Designing a minibinder against a bacterial lytic transglycosylase domain-containing protein

Target sequence: MALARAAGVALAVLIATGSTAAAGGESCFARASRLAQVDADVLLAMSYVESRWQPEITNGSNRNGTEDVCLMQVNSRHFDRLAAIGISRDQLLGNWCVCLLTGAQILREMMEATGHDLWTAVAAYNAGPNNVAGGRRYAGAVRETLTAIRTIRQRRAAGTTAGLLPEAPVPTAGADPRLDALAAQLKPGAKGGARWPIDGRGRR

Starting binder: MLSEKEKKKIAKEIIKINEKILEILESPGDMTKKKVKKLEKLKKEMEKKEEIVKKSLDPGEKKLSKKQLLVFAAQMVFG

Predicted complex (target, then binder):
């Protein structure tokens, strides 16, 4: 128990230290990737497929009466859990980084629920961990988008002097302390956190 | 209908717009109002390209383009 809590405490310290040291140095995608331990390019691809990188998109057409909101199309099934840690529907819609980290944490939970296979987890993000087959077309779309993004990035890198300059510190930008709260409350095994629904998003 | 050369030309334009979008999305710091405004302008440029592509594709290509314009453009340019 103490070793498992020590790992959780270490993550919380890294979030706080990273937030202070890199408040203006990381993109929202890089931060969510680091905190949720998922590939930033996968998050870029998922957010493209979900919202075309548009943070204020809502979709109320789900058959089970739920809605999906924001950059990552976070399902309203999570709203009670998020509200318990101070994250509202409006904050998801109004804050790119909050929406992105929320989606990244859901993907992390799907990885844990489905045996740590990325593409199984991406399918489960869409259709639920008990209906991975229902999410296969979604996962395929994300995989194709990921390939496109990486190709575009390689073209940009070939046109610059990348790798010749050390990374310079960037000025501190305002951090949203709700990202720290979200990360702390959504970690697996956190006491007092709301349980995430396992039945997925019901989208497709 | 656009020729294959014209389809490839507009696909290259779509790629260039998305390079600029990715640069903003991956830039350091939070999504400031200035960054969001730049993205909205680029999105409007993308909508214009999407409209041209949607009107000019064969039925099978319209289904693919409608779902994943970025993937369509990357396949057209990079194979």
């Amino acid at each position: 128990m103490a070793l498992a809590r020590a790992a959780g405490v270490a993550l919380a310290v890294l979030i706080a230290t990273g937030s202070t040291a890199a408040a203006g140095g990381e993109s929202c995608f890089a931060r969510a990737s680091r905190l949720a331990q998922v590939d930033a390019d996968v998050l870029l691809a998922m957010s493209y497929v979900e919202s075309r990188w548009q943070p204020e998109i809502t979709n109320g057409s789900n058959r089970n009466g739920t809605e999906d909101v924001c950059l990552m199309q976070v399902n309203s099934r999570h709203f009670d859990r998020l509200a318990a840690i101070g994250i509202s529907r409006d904050q998801l819609l109004g804050n790119w980084c909050v929406c992105l980290l929320t989606g990244a944490q859901i993907l992390r939970e799907m990885m844990e629920a489905t045996g740590h296979d990325l593409w199984t987890a991406v399918a489960a993000y869409n259709a639920g961990p008990n209906n991975v087959a229902g999410g296969r077309r979604y996962a395929g779309a994300v995989r194709e988008t990921l390939t496109a993004i990486r190709t575009i990035r390689q073209r940009r890198a070939a046109g610059t002097t990348a790798g010749l300059l050390p990374e310079a510190p960037v000025p501190t930008a305002g951090a949203d302390p709700r990202l720290d709260a979200l990360a702390a409350q959504l970690k697996p095994g956190a006491k007092g956190g709301a349980r995430w629904p396992i039945d997925g998003r019901g989208r497709r | 209908m656009l020729s294959e050369k014209e389809k490839k030309k507009i696909a290259k334009e779509i790629i260039k717009i998305n390079e600029k979008i990715l640069e903003i999305l991956e830039s350091p710091g939070d999504m400031t109002k200035k960054k969001v405004k730049k993205l909205e302008k680029l999105k409007k440029e993308m909508e214009k390209k999407e409209e041209i592509v949607k009107k000019s594709l064969d039925p099978g290509e319209k289904k693919l383009s409608k779902k994943q314009l970025l993937v369509f453009a990357a396949q057209m340019v990079f194979g």

All structures and outcomes here are a model's predictions, not laboratory measurements.

1. The starting binder is the first reference. Its M46, in helix 2, makes no lasting contact with the target. Is the M46L variant predicted to bind more strongly? Result: Yes, it appears stronger and becomes the reference. L46 only grazes target R52, while binder K43 gains contact with target W53, so the benefit may be indirect.

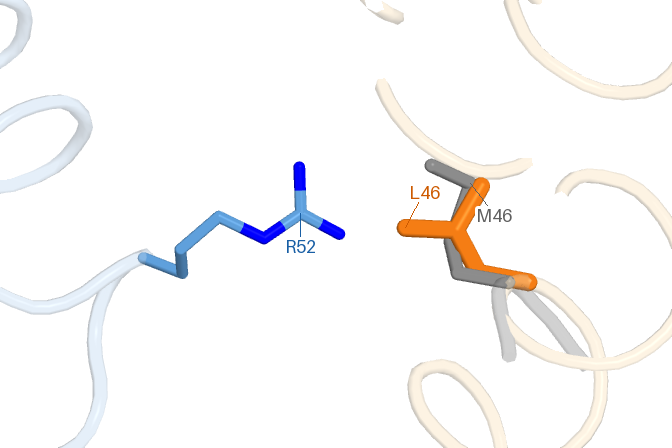
M46L beside target R52, with the old side chain gray, the new one orange and the target blue. These views use one predicted model apiece and draw its polar contacts as dashes; the text follows the consensus of the predictions, so the two can differ.

2. Binder E23 forms a salt bridge with target R156, L70 rests on target Y48 and I152, and F78 lies against target T151, I152 and R155. True or false: E23Y, L70F and F78N together weaken predicted binding. Result: True. F70 reaches more target residues, but the salt bridge disappears and N78 only brushes T151. Those losses may outweigh the added packing.

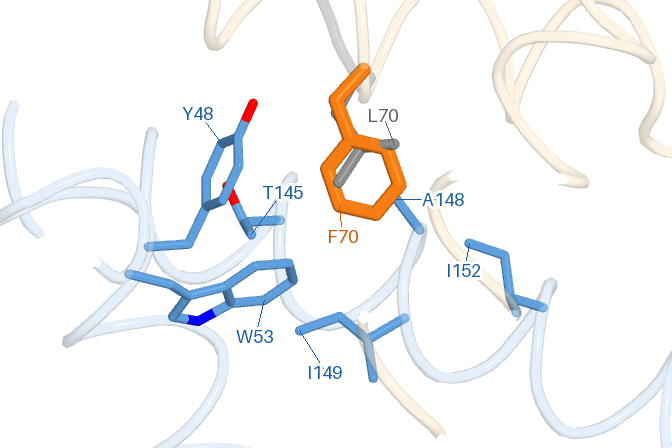
L70F among target Y48, W53, A148, I149 and I152.

3. Binder I15, E19 and L70 all meet target I152, while loop residue S27 hardly reaches the target. Does combining I15F, E19K, S27Y and L70Y loosen the predicted hold? Result: Yes, greatly, and the binder cannot be placed reliably. Two new rings may crowd I152, though no substitution can be singled out.

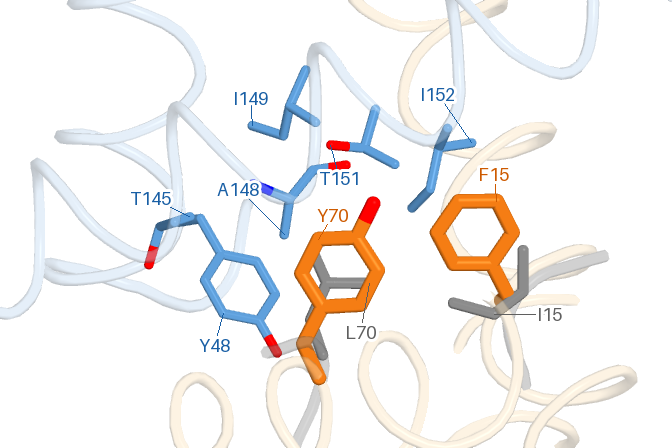
L70Y and I15F overlaid on the reference pose near target Y48 and I152.

4. Binder E50, in helix 2, forms a salt bridge with target R52. How would E50K change the predicted interaction? Result: It would weaken it sharply. K50 finds no partner, the binder shifts, and contacts with target W53 and W96 are lost. The salt bridge probably helps position the binder, and lysine would instead repel the arginine.

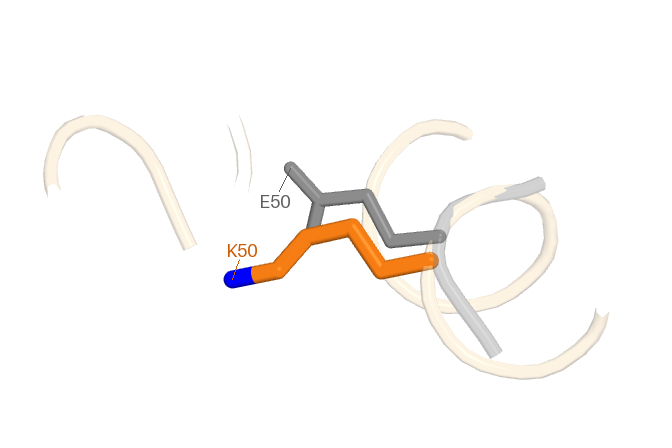
E50K, with the reference overlaid on the variant's pose and no target residue near enough to draw.

5. Binder I15 touches target I152 and L39 touches target W96, while E23 and E50 pair with target R156 and R52. Is the variant with I15W, E23Y, L39F and E50W predicted to bind more strongly? Result: No, it appears far weaker. The binder shifts, W15 adds target T151, and F39 moves to target W53. These contacts apparently cannot replace two lost salt bridges.

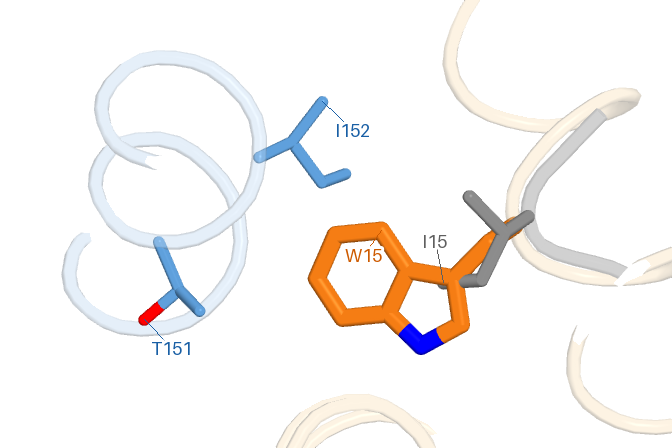
I15W beside target T151 and I152, with the reference overlaid on the variant's pose.

6. Binder L25, in helix 1, nestles among target F29, L44, W53 and W96. True or false: L25K makes a weaker binder in the prediction. Result: True, much weaker, with no dependable binding position. Burying a charge in this hydrophobic pocket is probably costly, and this substitution alone is enough to undo the modelled interface.

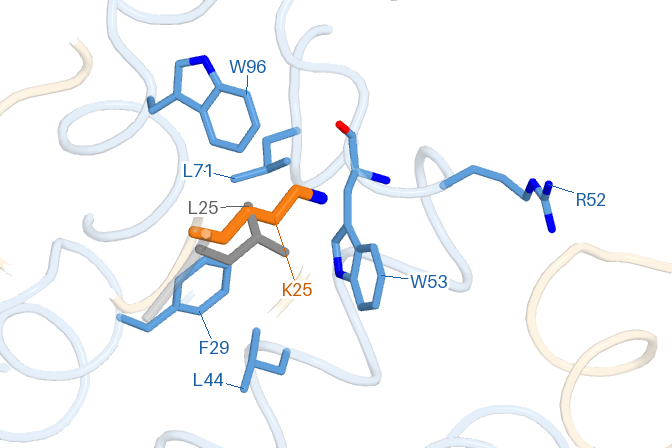
L25K overlaid on the reference pose among target F29, L44, W53 and W96.

7. Binder L22 contacts target L44, W53 and I149, beside L25 in its pocket. E23 pairs with target R156, and D30 skims target C28 and C97. Do L22M, E23D, L25E and D30Y reduce the predicted hold? Result: Yes, severely, leaving the placement uncertain. L25E is a likely contributor, since it too puts a charge in the pocket.

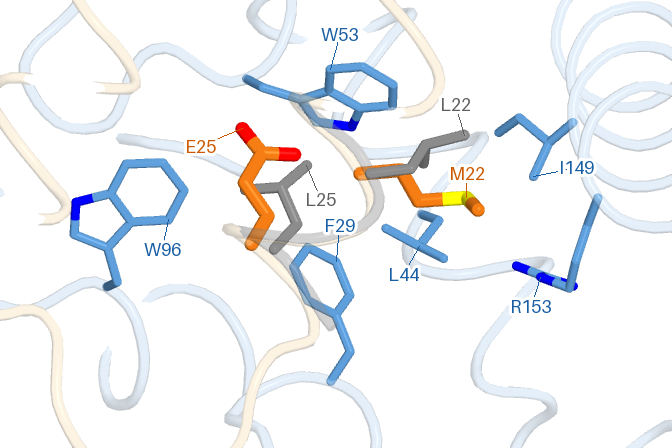
L22M and L25E overlaid on the reference pose near target F29, L44, W53 and I149.

8. Binder E19 touches target I152, L46 grazes target R52, and E50 pairs with that arginine. How would E19K, L46M and E50F change the predicted interaction? Result: They would weaken it greatly, and no convincing complex emerges. Besides undoing the earlier gain at 46, the variant removes the acid at 50 and puts a potentially repulsive lysine near target R156.

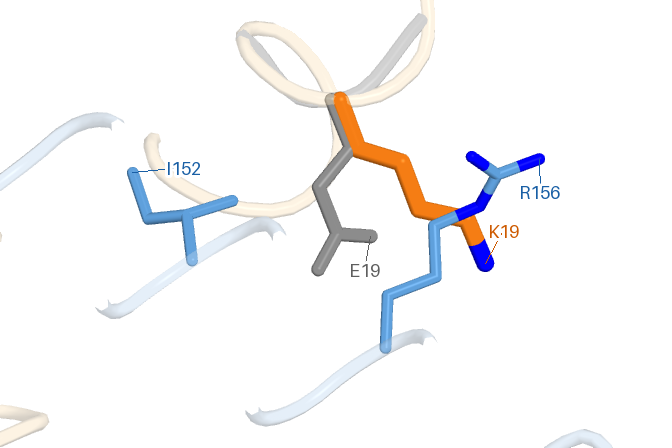
E19K overlaid on the reference pose beside target I152 and R156.

9. Binder M31 and L39 lean on target W96, E50 pairs with target R52, and F78 covers target T151, I152 and R155. Is the variant with M31E, L39F, E50Y and F78H predicted to bind more strongly? Result: No, it appears far weaker and lacks a reliable position. Losing E50 might suffice, and glutamate seems a poor replacement for methionine against tryptophan.

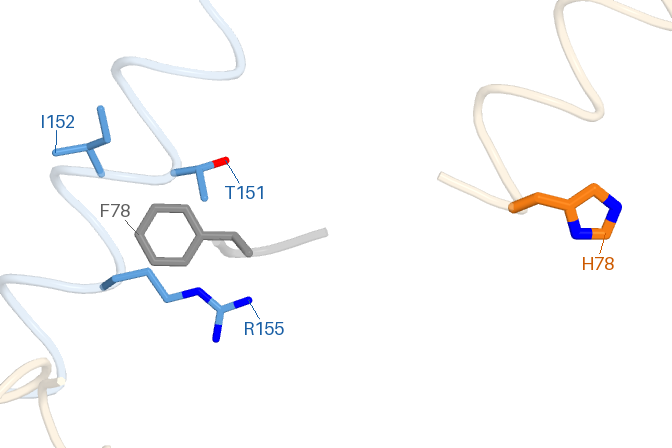
F78H overlaid on the reference pose beside target T151, I152 and R155.

10. Binder G29 forms a backbone hydrogen bond with target E26, and neighboring D30 touches the target lightly. E23 pairs with target R156, and L70 meets target Y48 and I152. True or false: E23D, G29H, D30F and L70A weaken predicted binding. Result: True, drastically, and the model cannot settle on a placement. The loop may need glycine's flexibility, while alanine offers little packing surface.

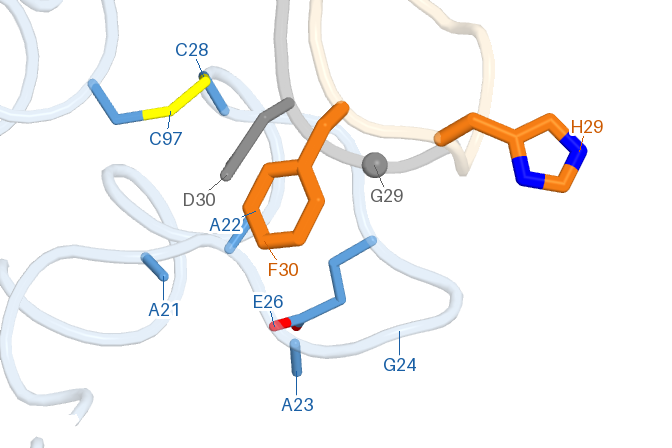
D30F and G29H overlaid on the reference pose near target E26, C28 and C97.

11. Binder E19 and L70 share target I152, and E50 pairs with target R52. Do E19R, E50I and L70Q reduce the predicted hold? Result: Yes, heavily, with no trustworthy arrangement. The acid at 50 is missing again, and polar glutamine probably suits the hydrophobic surface less well than leucine.

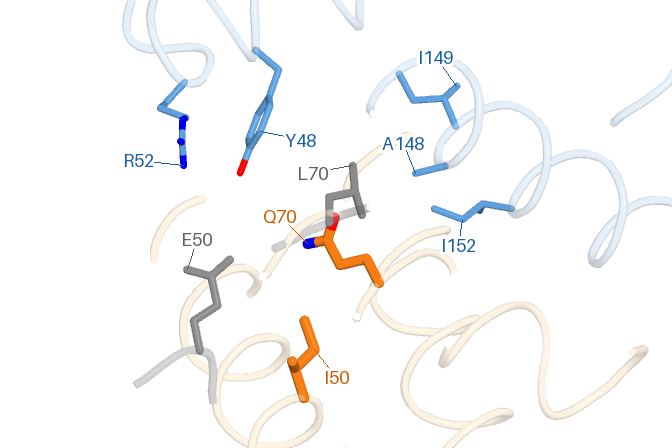
L70Q and E50I near target Y48, R52 and I152.

12. Binder E26 touches target L44 and pairs with target R153, although the like-charged target D41 is close. In helix 4, L70 meets target Y48 and I152, and V71 meets target E144. How would E26K, L70G and V71D change the predicted interaction? Result: They would weaken it greatly, leaving the docking unresolved. K26 may trade one repulsion for another, glycine removes packing, and D71 could repel E144.

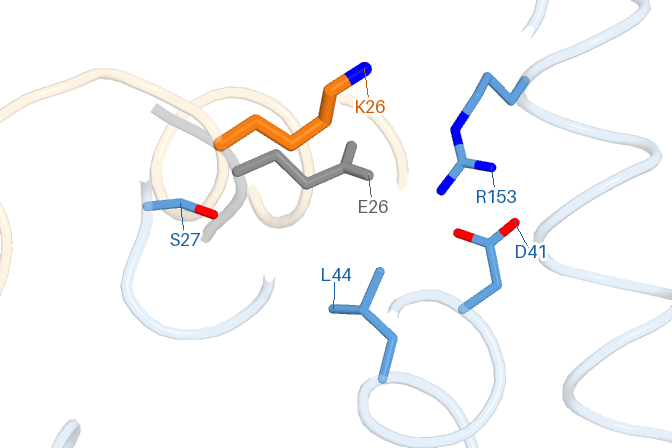
E26K overlaid on the reference pose near target D41, L44 and R153.

13. Binder P28 rests against target G25, L39 against target W96, and A74 against target A148. Is the variant with P28W, L39F and A74M predicted to bind more strongly? Result: No, it appears far weaker. M74 adds target T151 and I152, but W28 makes only glancing contact and F39 switches from W96 to W53. Binder G29 and K43 lose hydrogen bonds to the target backbone, which may outweigh the gain.

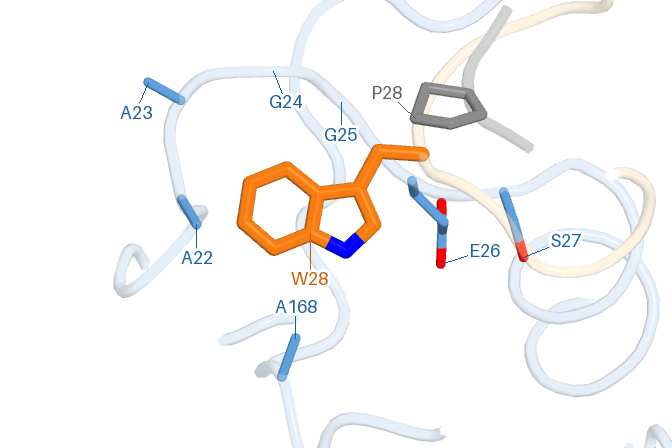
P28W beside target G24, G25 and S27.

14. Binder loop residue Q68 has no consistent partner, L70 meets target Y48 and I152, and A74 meets target A148. True or false: Q68N, L70M and A74V weaken predicted binding. Result: False, the variant is stronger and becomes the reference. N68 touches Y48 and hydrogen bonds to target T145, M70 adds target W53, A148 and I149, and V74 adds target T151 and I152. Flexible methionine and compact valine plausibly fill this surface better, though the three substitutions are not tested separately.

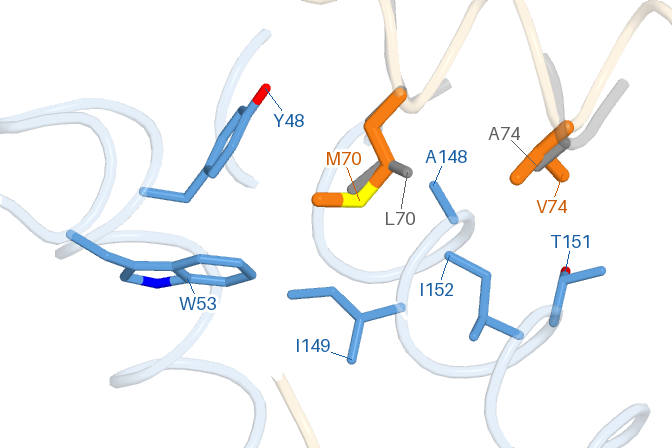
L70M and A74V among target Y48, W53, A148 and I152.

15. Binder K16, in helix 1, and L69 and Q75, in helix 4, have no regular contact with the target. Do K16E, L69F and Q75K reduce the predicted hold? Result: No, it is about the same, and the reference stays. F69 and K75 merely skim target Y48 and E144. Target R156 gains a salt bridge with binder E19 but loses one with binder E26, perhaps an even trade.

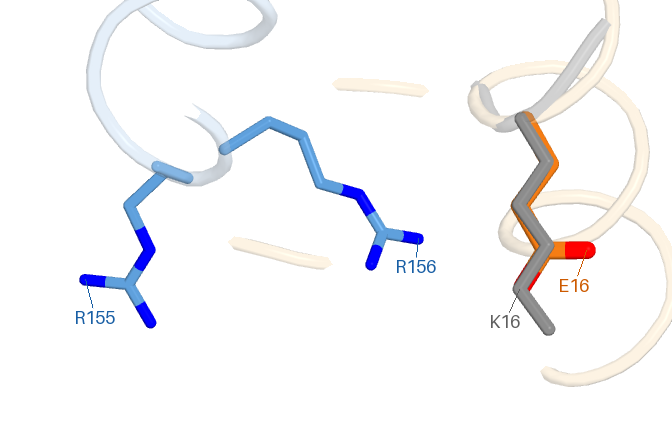
K16E near target R155 and R156.

16. Binder N18 brushes target W53 and I152, E19 lies against target I152 and R156, and K38 and Q75 lack partners. How would N18L, E19D, K38E and Q75K change the predicted interaction? Result: They would strengthen it, and this variant becomes the reference. L18 settles against I152, both D19 and binder E23 form salt bridges with R156, and binder M70 gains a backbone hydrogen bond to target Y48. E38 and K75 remain unengaged, suggesting that the gain comes mainly from positions 18 and 19.

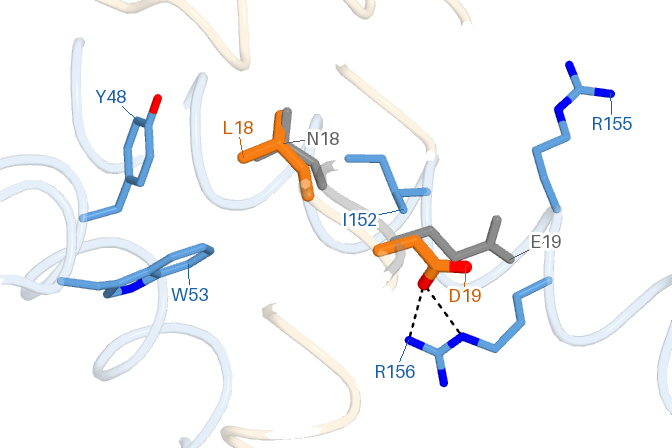
E19D and N18L near target W53, I152 and R156.

17. Binder I24, in helix 1, has no persistent target contact. Is the I24V variant predicted to bind more strongly? Result: No, it appears comparable, and the reference stays. V24 is also clear of the target, so the missing carbon probably matters little.

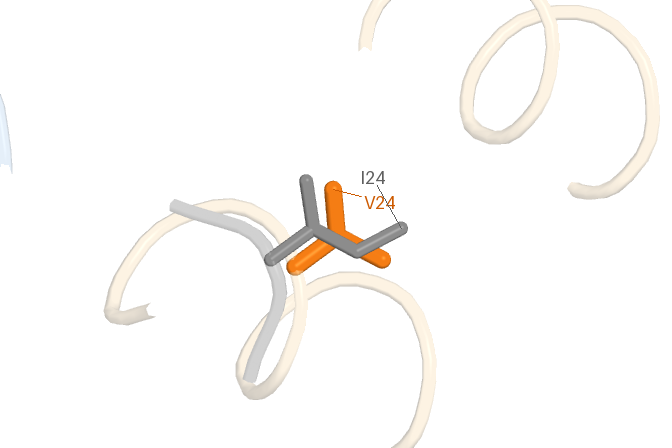
I24V, with no target residue near enough to draw.

The best design is variant 16, predicted with a confident interface to bind far better than the start. It carries M46L, Q68N, L70M, A74V, N18L, E19D, K38E and Q75K.

Final binder: MLSEKEKKKIAKEIIKILDKILEILESPGDMTKKKVKELEKLKKELEKKEEIVKKSLDPGEKKLSKKNLMVFAVKMVFG

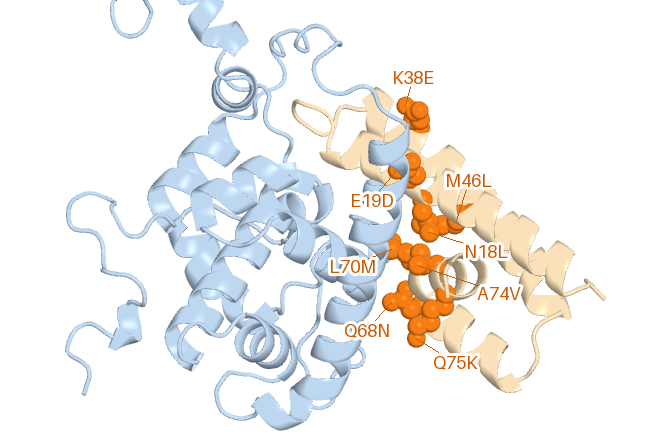
The whole final complex, with the target pale blue, the binder pale orange and changed side chains as orange spheres.

The predictions favor two hydrophobic clusters on the binder. I21, L22, L25, M31 and L39 cover the target patch formed by F29, L44, W53 and W96. I15, L18, M70, V74 and F78 gather along the target helix bearing A148, T151 and I152, with M70 also reaching target Y48.

Around these clusters, the predictions favor binder acids facing target arginines: E50 for R52, D19 and E23 for R156, and E26 for R153 and R156. Hydrogen bonds from binder G29, K43 and N68 complete the interface.

The clearest things to avoid are a charge at binder position 25 and loss of the acid at 50. Positive charges at 19 or 26, aromatic, polar or tiny residues at 70, and bulky additions to the 28–30 loop also fare poorly in the predictions, but only in combinations, so their individual costs remain uncertain.